# Side-chain recognition at an HPt domain

The target was an HPt domain-containing protein from *Croceibacter atlanticus*.

Target sequence: MYNLNDIKDIANGDQEFLRTLIKTFIVEVPPDANGLSEAVENGNAALAYQYAHKLKPNLKSFGLNLDFEIGVIENWSERKTEQENAAKASLAISSTIHKVIKSLREDYSL

Starting binder: SAEATPEQEEQEEEAIRGLSEEERRIARAFAKALRNVRRRPRLKGQAAQAARLLMQLPEFRPAVERLIEIAAQ

Predicted complex (target, then binder):
Amino acid sequence: MYNLNDIKDIANGDQEFLRTLIKTFIVEVPPDANGLSEAVENGNAALAYQYAHKLKPNLKSFGLNLDFEIGVIENWSERKTEQENAAKASLAISSTIHKVIKSLREDYSL
Amino acid sequence: SAEATPEQEEQEEEAIRGLSEEERRIARAFAKALRNVRRRPRLKGQAAQAARLLMQLPEFRPAVERLIEIAAQ
């Protein structure tokens, strides 16, 4: 569901550093995911793009494999896809984030 | 090896002085990670992401900014 190899490489065996990076993800990513979902629900493609763009490096570095869904949101702001497709992508992003956070809390006793 | 020079180590310790003891230990680990990027350039993206995460924590932000400057010298 997630892949921490990149985060572990930079933590270089320091468990408290690793836990701090994971904890920050757990705390900071959900508000951005909620902002994305609200922007899509409100039809605000520009704001949705901003949240998707902010989420992207966090989602990639934790290996969530959501590049396609992020792309759907970004294409919506360019009118290359419909709001209905952006809504489905946003739901998938939020669902995946919540499942990953649950797993991270369990796997790292957070 | 990514060991700091005495001058670099002094700059790093000054940058993190305002942090708690636990926070300073984490910041030192981050500083070491930044130094390792020189030896392992593929870590540059991961170090940038670690910096972004730590800077979300208000207590770390000034220290992280300064540590990045020191590593770039």
């Amino acid at each position: 569901m997630y892949n921490l190899n990149d985060i572990k490489d930079i933590a270089n065996g320091d468990q408290e550093f690793l836990r701090t990076l994971i904890k920050t993800f757990i705390v900071e990513v959900p508000p951005d995911a909620n902002g994305l979902s609200e922007a899509v629900e409100n039809g605000n493609a520009a704001l949705a793009y901003q949240y998707a763009h902010k989420l992207k490096p966090n989602l990639k570095s934790f290996g969530l494999n959501l590049d396609f869904e992020i792309g759907v949101i970004e294409n919506w702001s360019e009118r290359k896809t419909e709001q209905e497709n952006a809504a489905k992508a946003s739901l998938a992003i939020s669902s995946t984030i919540h499942k990953v956070i649950k797993s991270l809390r369990e796997d790292y006793s957070l | 090896s990514a060991e700091a020079t005495p001058e670099q180590e002094e700059q790093e310790e000054e940058a993190i002085r305002g942090l708690s003891e636990e926070e300073r230990r984490i910041a030192r680990a981050f500083a070491k990670a930044l130094r390792n990027v020189r030896r392992r350039p593929r870590l540059k993206g991961q170090a940038a992401q670690a910096a972004r995460l730590l800077m979300q924590l208000p207590e770390f932000r000034p220290a992280v900014e300064r540590l990045i400057e020191i590593a770039a010298q």

All structures and effects described here were computed, and none was confirmed by experiment.

## The binder's second and third helices

The first round put lysine in place of the binder's Ala29, asparagine in place of Gln49 and proline in place of Gln56. Predicted binding was greatly reduced relative to the template (the best design so far, initially the starting binder). The original residues had met the target's Asp14 and Phe17, Pro57 to Ser61, and Thr24 and Glu28, respectively. No reliable complex emerged to show which substitution mattered.

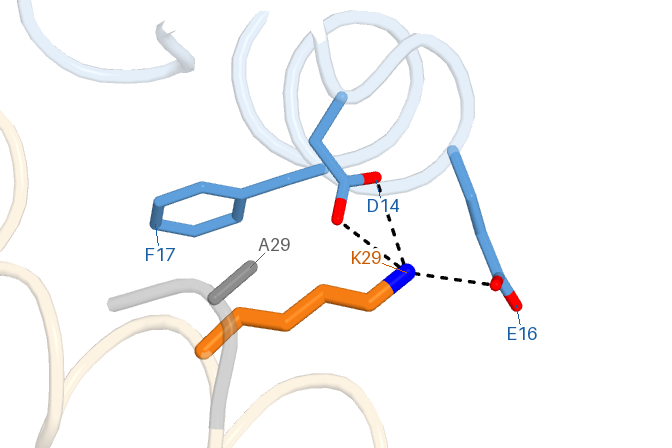
Lysine in place of Ala29 near target Asp14, Glu16 and Phe17, with the old side chain gray, the new orange and target residues blue. Here and below, any dashes link polar atoms that lie close in one sampled model; the text counts only contacts that most of the models share.

With asparagine in place of Gln49 and alanine in place of Leu54, round 2 was predicted to bind far worse. Gln49 had hydrogen-bonded to target Asn58, and Leu54 had rested against target Phe17 and Leu21. Both side chains became shorter, but the uncertain pose left the cause open.

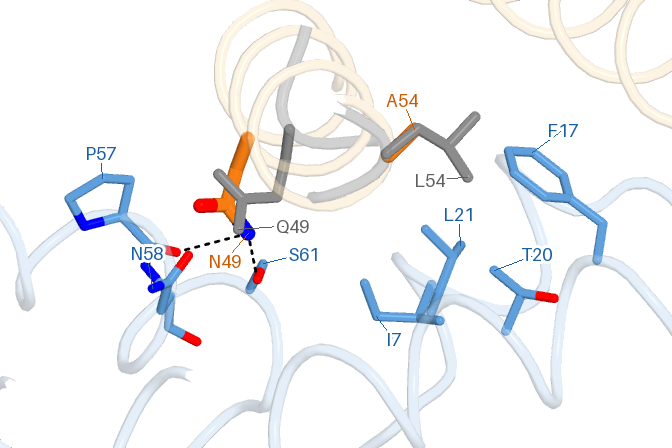
Asn49 and Ala54 with target Phe17, Leu21, Pro57 and Asn58.

Round 3 tried aspartate in place of Ala29, serine in place of Arg40 and leucine in place of Ala50. The predicted effect was strongly negative, and no dependable pose was found. Aspartate may have been repelled by target Asp14, while leucine may have crowded the space beside target Ile10 and Leu21.

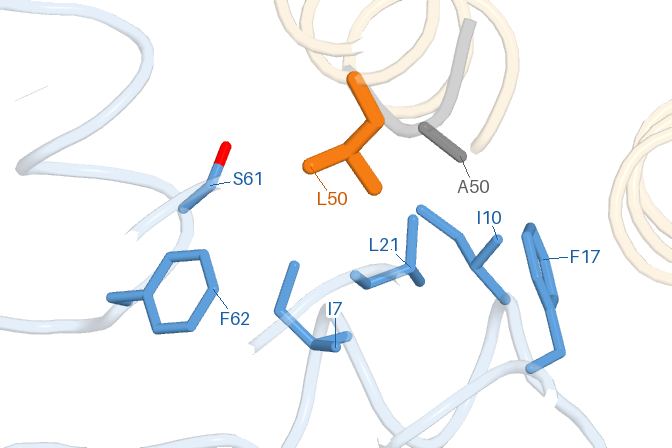
Leucine in place of Ala50 among target Ile10, Phe17 and Leu21.

Methionine in place of Ile26, valine in place of Leu43 and alanine in place of Arg52 were expected to hurt severely in round 4. Ile26 had lain against target Thr20 and Arg52 against target Pro57, whereas Leu43 only grazed the target. The variant could not be placed reliably.

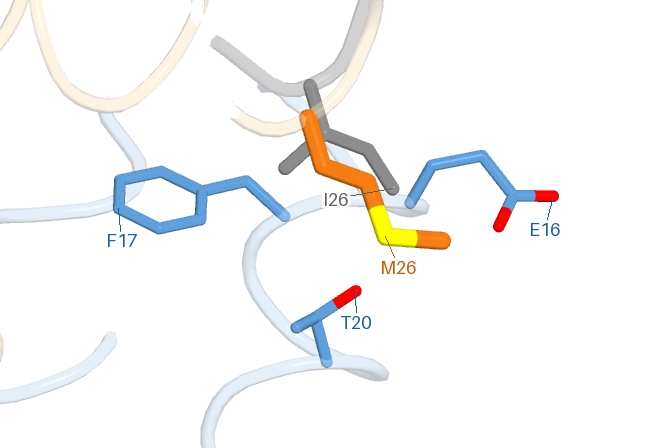
Methionine in place of Ile26 beside target Glu16, Phe17 and Thr20.

## The binder's loops and third helix

Round 5 introduced proline in place of Ala2 and phenylalanine in place of Met55. Predicted binding was improved, and the variant became the template. Neither loop position touched the target consistently, before or after. Elsewhere, Ile26 gained contact with target Glu16 and Arg25 lost its salt bridge to target Asp14, which did not explain the improvement.

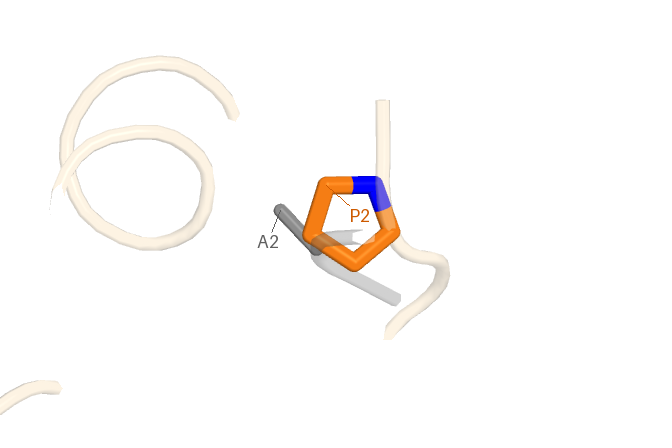
Proline in place of Ala2, with no target residue close enough to draw.

In round 6, threonine in place of Val37 joined asparagine in place of Gln49 and alanine in place of Leu54. The set was expected to enhance affinity and was carried forward. Asn49 kept the hydrogen bond to target Asn58 but let go of target Ser61, and Ala54 gave up target Phe17 and Leu21. The binder shifted, bringing Phe30 onto target Leu21, Ala33 onto target Phe17 and Arg42 into a salt bridge with target Asp6. The contrast with round 2 suggested a dependence on Thr37, Pro2 or Phe55, although none made steady target contact.

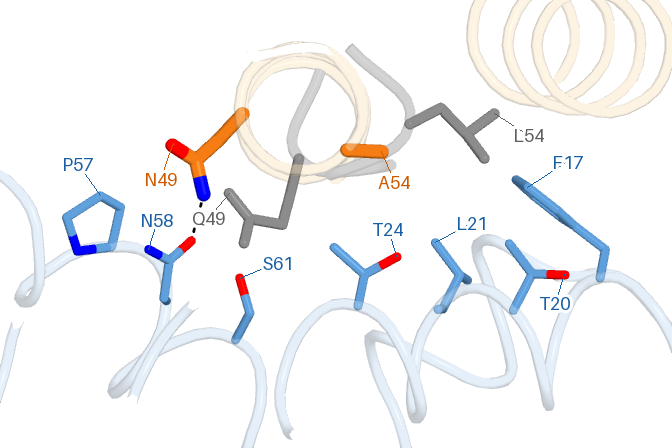
Asn49 and Ala54 with target Phe17, Leu21, Thr24, Pro57 and Asn58.

Round 7, with alanine in place of both Leu53 and Gln56, had a large negative predicted effect. Leu53 had covered target Thr24 and Glu28, and Gln56 had hydrogen-bonded to target Glu28 and Lys54. The methyl groups scarcely reached this surface, so lost packing and hydrogen bonding together were the likely cause.

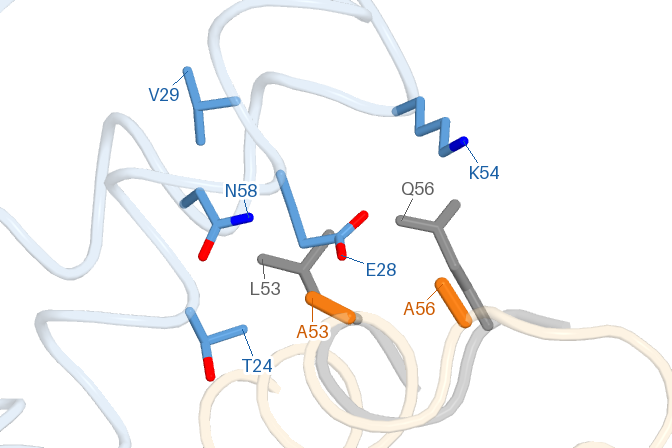
Ala53 and Ala56 facing target Thr24, Glu28, Lys54 and Asn58.

## Around the target's Asp6, Asp9 and Thr20

Serine in place of Ile26, lysine in place of Gln46 and asparagine in place of Leu53 were expected to reduce affinity sharply in round 8. No credible pose remained. The substitutions removed the glutamine hydrogen-bonded to target Asp6 and made two nonpolar positions polar, including the one over target Thr24.

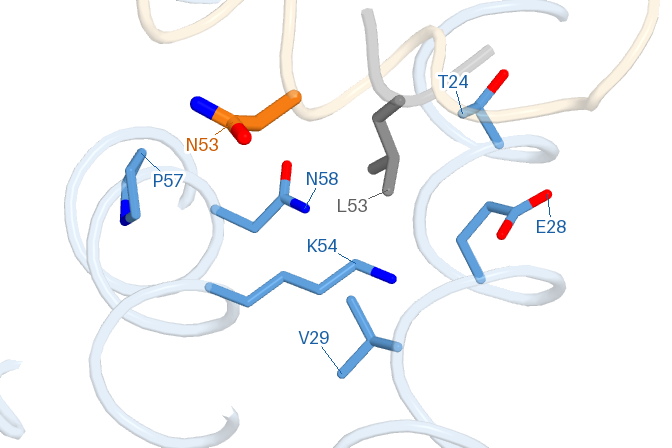
Asparagine in place of Leu53 near target Thr24, Glu28 and Asn58.

Round 9 combined threonine in place of Ile26, asparagine in place of Leu43 and leucine in place of Asn49. It was predicted to bind much worse. Its pose was uncertain, but leucine's side chain could not keep the hydrogen bond to target Asn58, and asparagine offered less nonpolar surface to target Asp6 and Asp9.

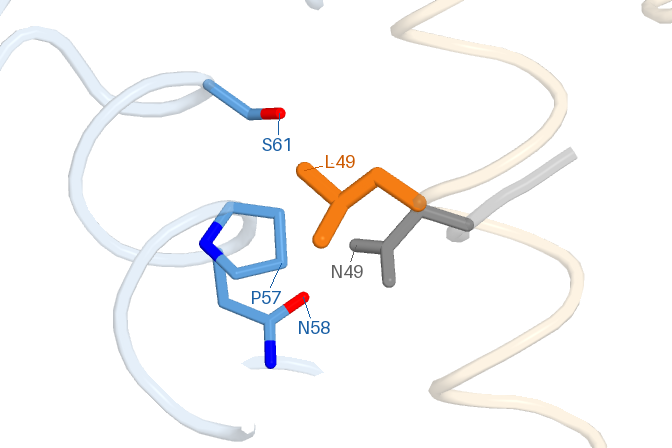
Leucine in place of Asn49, laid onto the template's pose beside target Pro57, Asn58 and Ser61.

For round 10, alanine in place of Ser1, valine in place of Ile26 and phenylalanine in place of Leu43, predicted binding was heavily reduced. Ser1 and Ile26 had contributed little contact. Suspicion therefore fell on the rigid ring at 43, where leucine had fitted against target Asp6 and Asp9, though no trustworthy pose supported this.

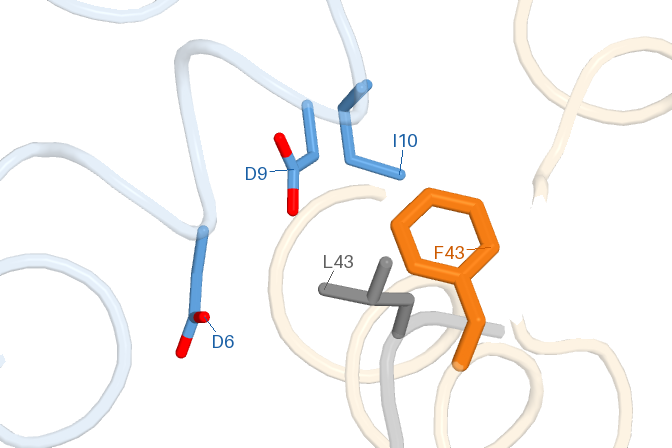
Phenylalanine in place of Leu43 near target Asp6, Asp9 and Ile10.

Round 11 paired phenylalanine in place of Leu43 with aspartate in place of Ala54. The pair was expected to hurt badly, and the model found no convincing complex. Besides repeating the ring, it put a charge near a largely nonpolar patch, where Ala54 had just brushed target Thr24.

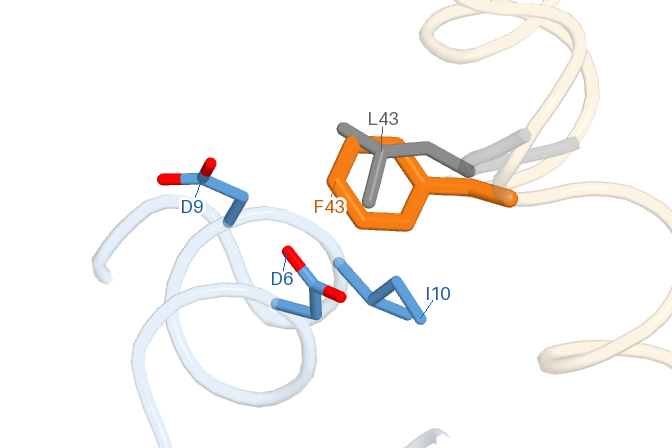
Phenylalanine in place of Leu43, laid onto the template's pose near target Asp6, Asp9 and Ile10.

Leucine in place of Ala33 and tryptophan in place of Arg40 gave round 12 a strongly negative predicted effect. Ala33 had sat against target Phe17, perhaps with little room to spare, and tryptophan could not reproduce arginine's salt bridge to target Asp9. The new arrangement was unresolved.

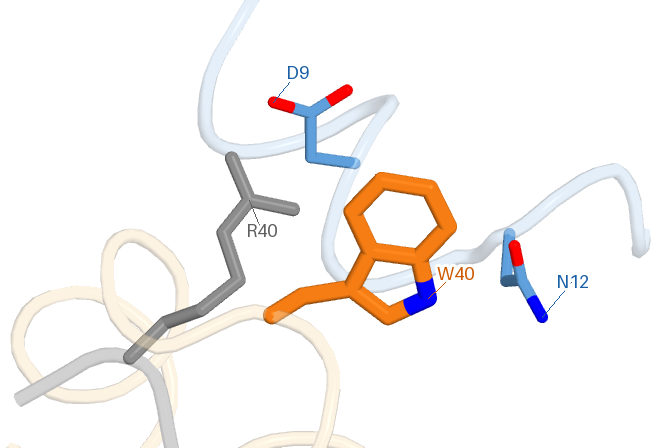
Tryptophan in place of Arg40, laid onto the template's pose near target Asp9 and Asn12.

## The target's Glu28 and Lys54

With leucine in place of Ala54 and lysine in place of Gln56, round 13 was predicted to bind far worse. Leu54 regained target Phe17, but the binder shifted and lost the contacts of Phe30 with target Leu21, Ala33 with target Phe17 and Leu43 with target Asp6. Lys56 traded glutamine's hydrogen bonds for packing on target Glu28 and sat near the like-charged target Lys54. Either the shift or repulsion could have been responsible.

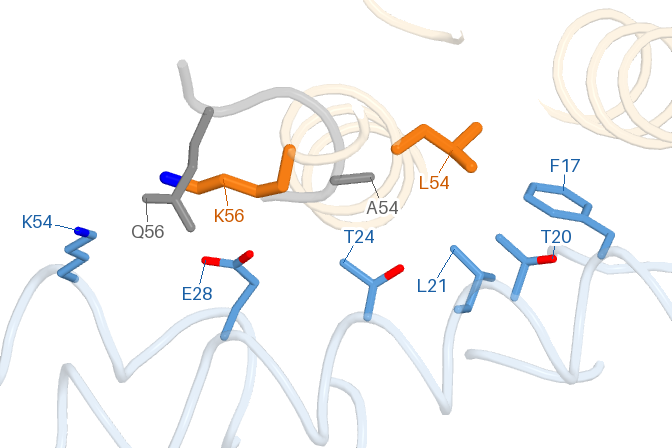
Binder Leu54 and Lys56 with target Phe17, Thr24, Glu28 and Lys54.

Round 14 placed lysine in place of Leu43 and tyrosine in place of Leu53, which was expected to reduce affinity greatly. Lysine might have complemented target Asp6 and Asp9, yet no reliable pose formed. Leucine's shape may have mattered there, or tyrosine may have been too bulky against target Thr24 and Glu28.

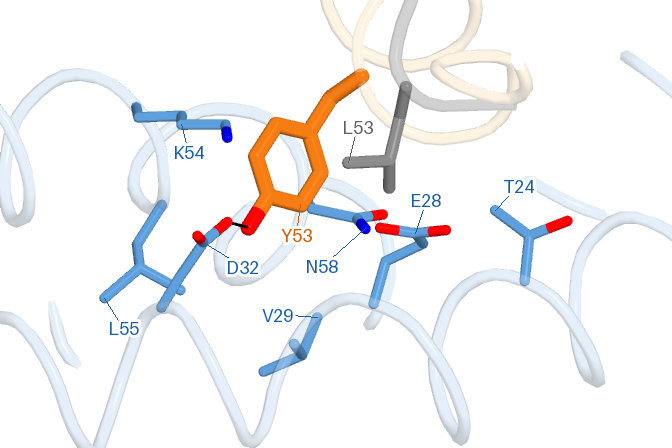
Tyrosine in place of Leu53 among target Thr24, Glu28, Val29 and Asn58.

Predicted binding was much reduced in round 15, by tyrosine in place of Ile26 and arginine in place of Gln56. The pose was indeterminate. A large ring had replaced a residue that only skimmed target Thr20, and a positive charge again replaced the hydrogen-bonding partner of target Lys54.

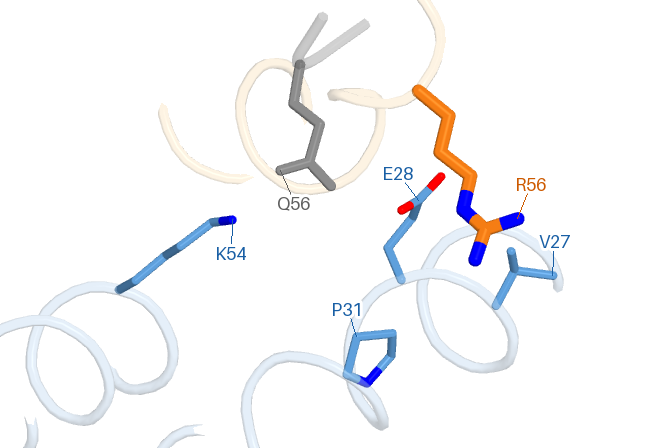
Arginine in place of Gln56, laid onto the template's pose near target Glu28 and Lys54.

## The target's Asp14, Phe17 and Asn58

Round 16 returned to lysine in place of Ala29 and proline in place of Gln56. The predicted effect was positive, and this became the template. Lys29 kept the contact with target Phe17 and added salt bridges to target Asp14 and Glu16, as suits a hydrocarbon stem with a charged tip. Pro56 rested on target Glu28 without glutamine's hydrogen bonds, and Leu53 also reached target Asn58. Credit could not be divided between the substitutions. Both had appeared in round 1, so the surrounding sequence evidently mattered.

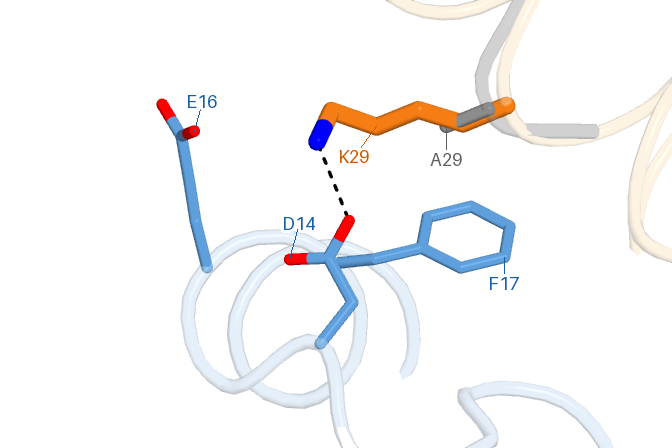
Lysine in place of Ala29 with target Asp14, Glu16 and Phe17.

Alanine in place of Arg25 and leucine in place of Lys29 were expected to hurt in round 17. Leu29 still touched target Phe17, but the salt bridges from both positions disappeared. This suggested that the acidic patch favored positive charge over packing alone.

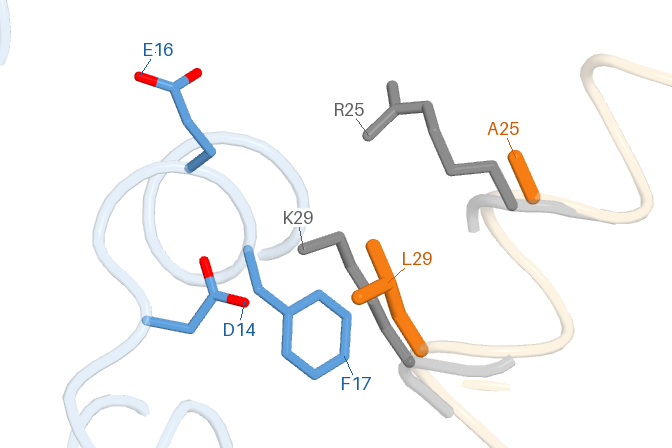
Ala25 and Leu29 facing target Asp14, Glu16 and Phe17.

Round 18, with phenylalanine in place of both Leu43 and Asn49, was predicted to bind much worse. No secure pose emerged. The ring at 43 had accompanied large predicted losses before, and the one at 49 could not hydrogen-bond to target Asn58 as asparagine had.

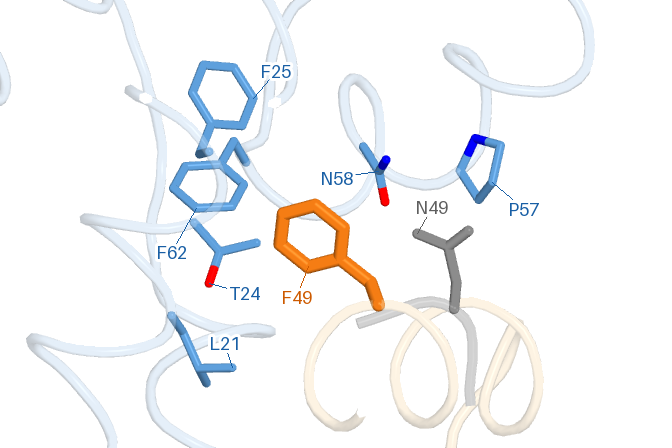
Phenylalanine in place of Asn49 near target Leu21, Phe25, Pro57 and Asn58.

Round 19 tested valine in place of Phe30 and lysine in place of Arg40. Predicted binding was reduced. Position 40 only grazed target Asp9 with either residue, whereas Val30 kept target Phe17 but fell short of target Leu21. Leu53 also lost target Glu28 and Asn58. Despite some new packing on target Ile10, the smaller side chain at 30 was the likelier cause.

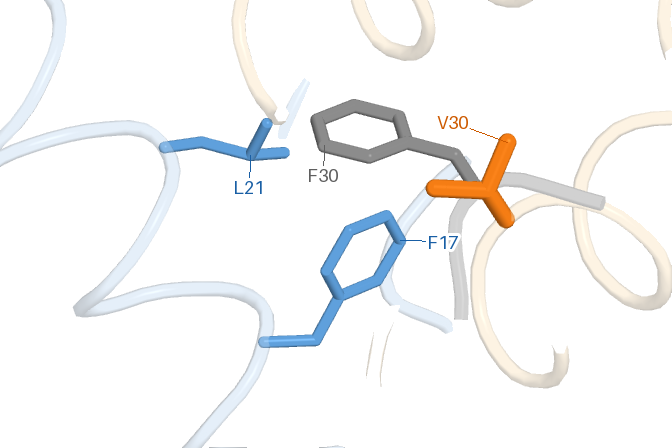
Valine in place of Phe30 beside target Phe17 and Leu21.

## The interface as a whole

The best design came from round 16 and carried Pro2, Lys29, Thr37, Asn49, Ala54, Phe55 and Pro56. It had a confidently modelled interface and was predicted to bind far better than the starting binder.

Final binder: SPEATPEQEEQEEEAIRGLSEEERRIARKFAKALRNTRRRPRLKGQAANAARLAFPLPEFRPAVERLIEIAAQ

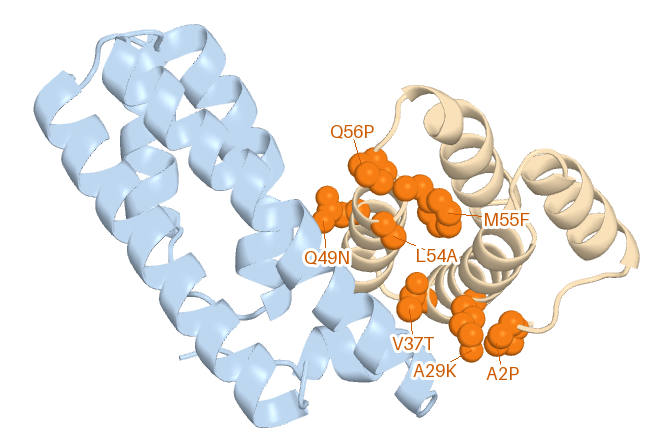
The final complex, with the target pale blue, the binder pale orange and substituted side chains as orange spheres.

The predictions favored a nonpolar center: the binder's Phe30 spanning target Phe17 and Leu21, small Ala33 and Ala47 against target Phe17 and Ile10, and Leu53 across target Thr24, Glu28 and Asn58. Around it they favored positive charges, with Arg25 and Lys29 at the target's Asp14–Glu16 patch and Arg42 at target Asp6. The amides of Gln46 and Asn49 supplied hydrogen bonds to target Asp6 and Asn58, while Leu43 packed on target Asp6 and Asp9, and Pro56 on target Glu28.

They disfavored variants that replaced Leu43 or Leu53, shrank Phe30, enlarged Ala33 or Ala50, made position 49 hydrophobic, removed the positive charges at 25 and 29, or put a positive charge at 56 near target Lys54. Because substitutions always came in groups, and some reversed their predicted effect in a new background, these preferences were inferences best applied in context.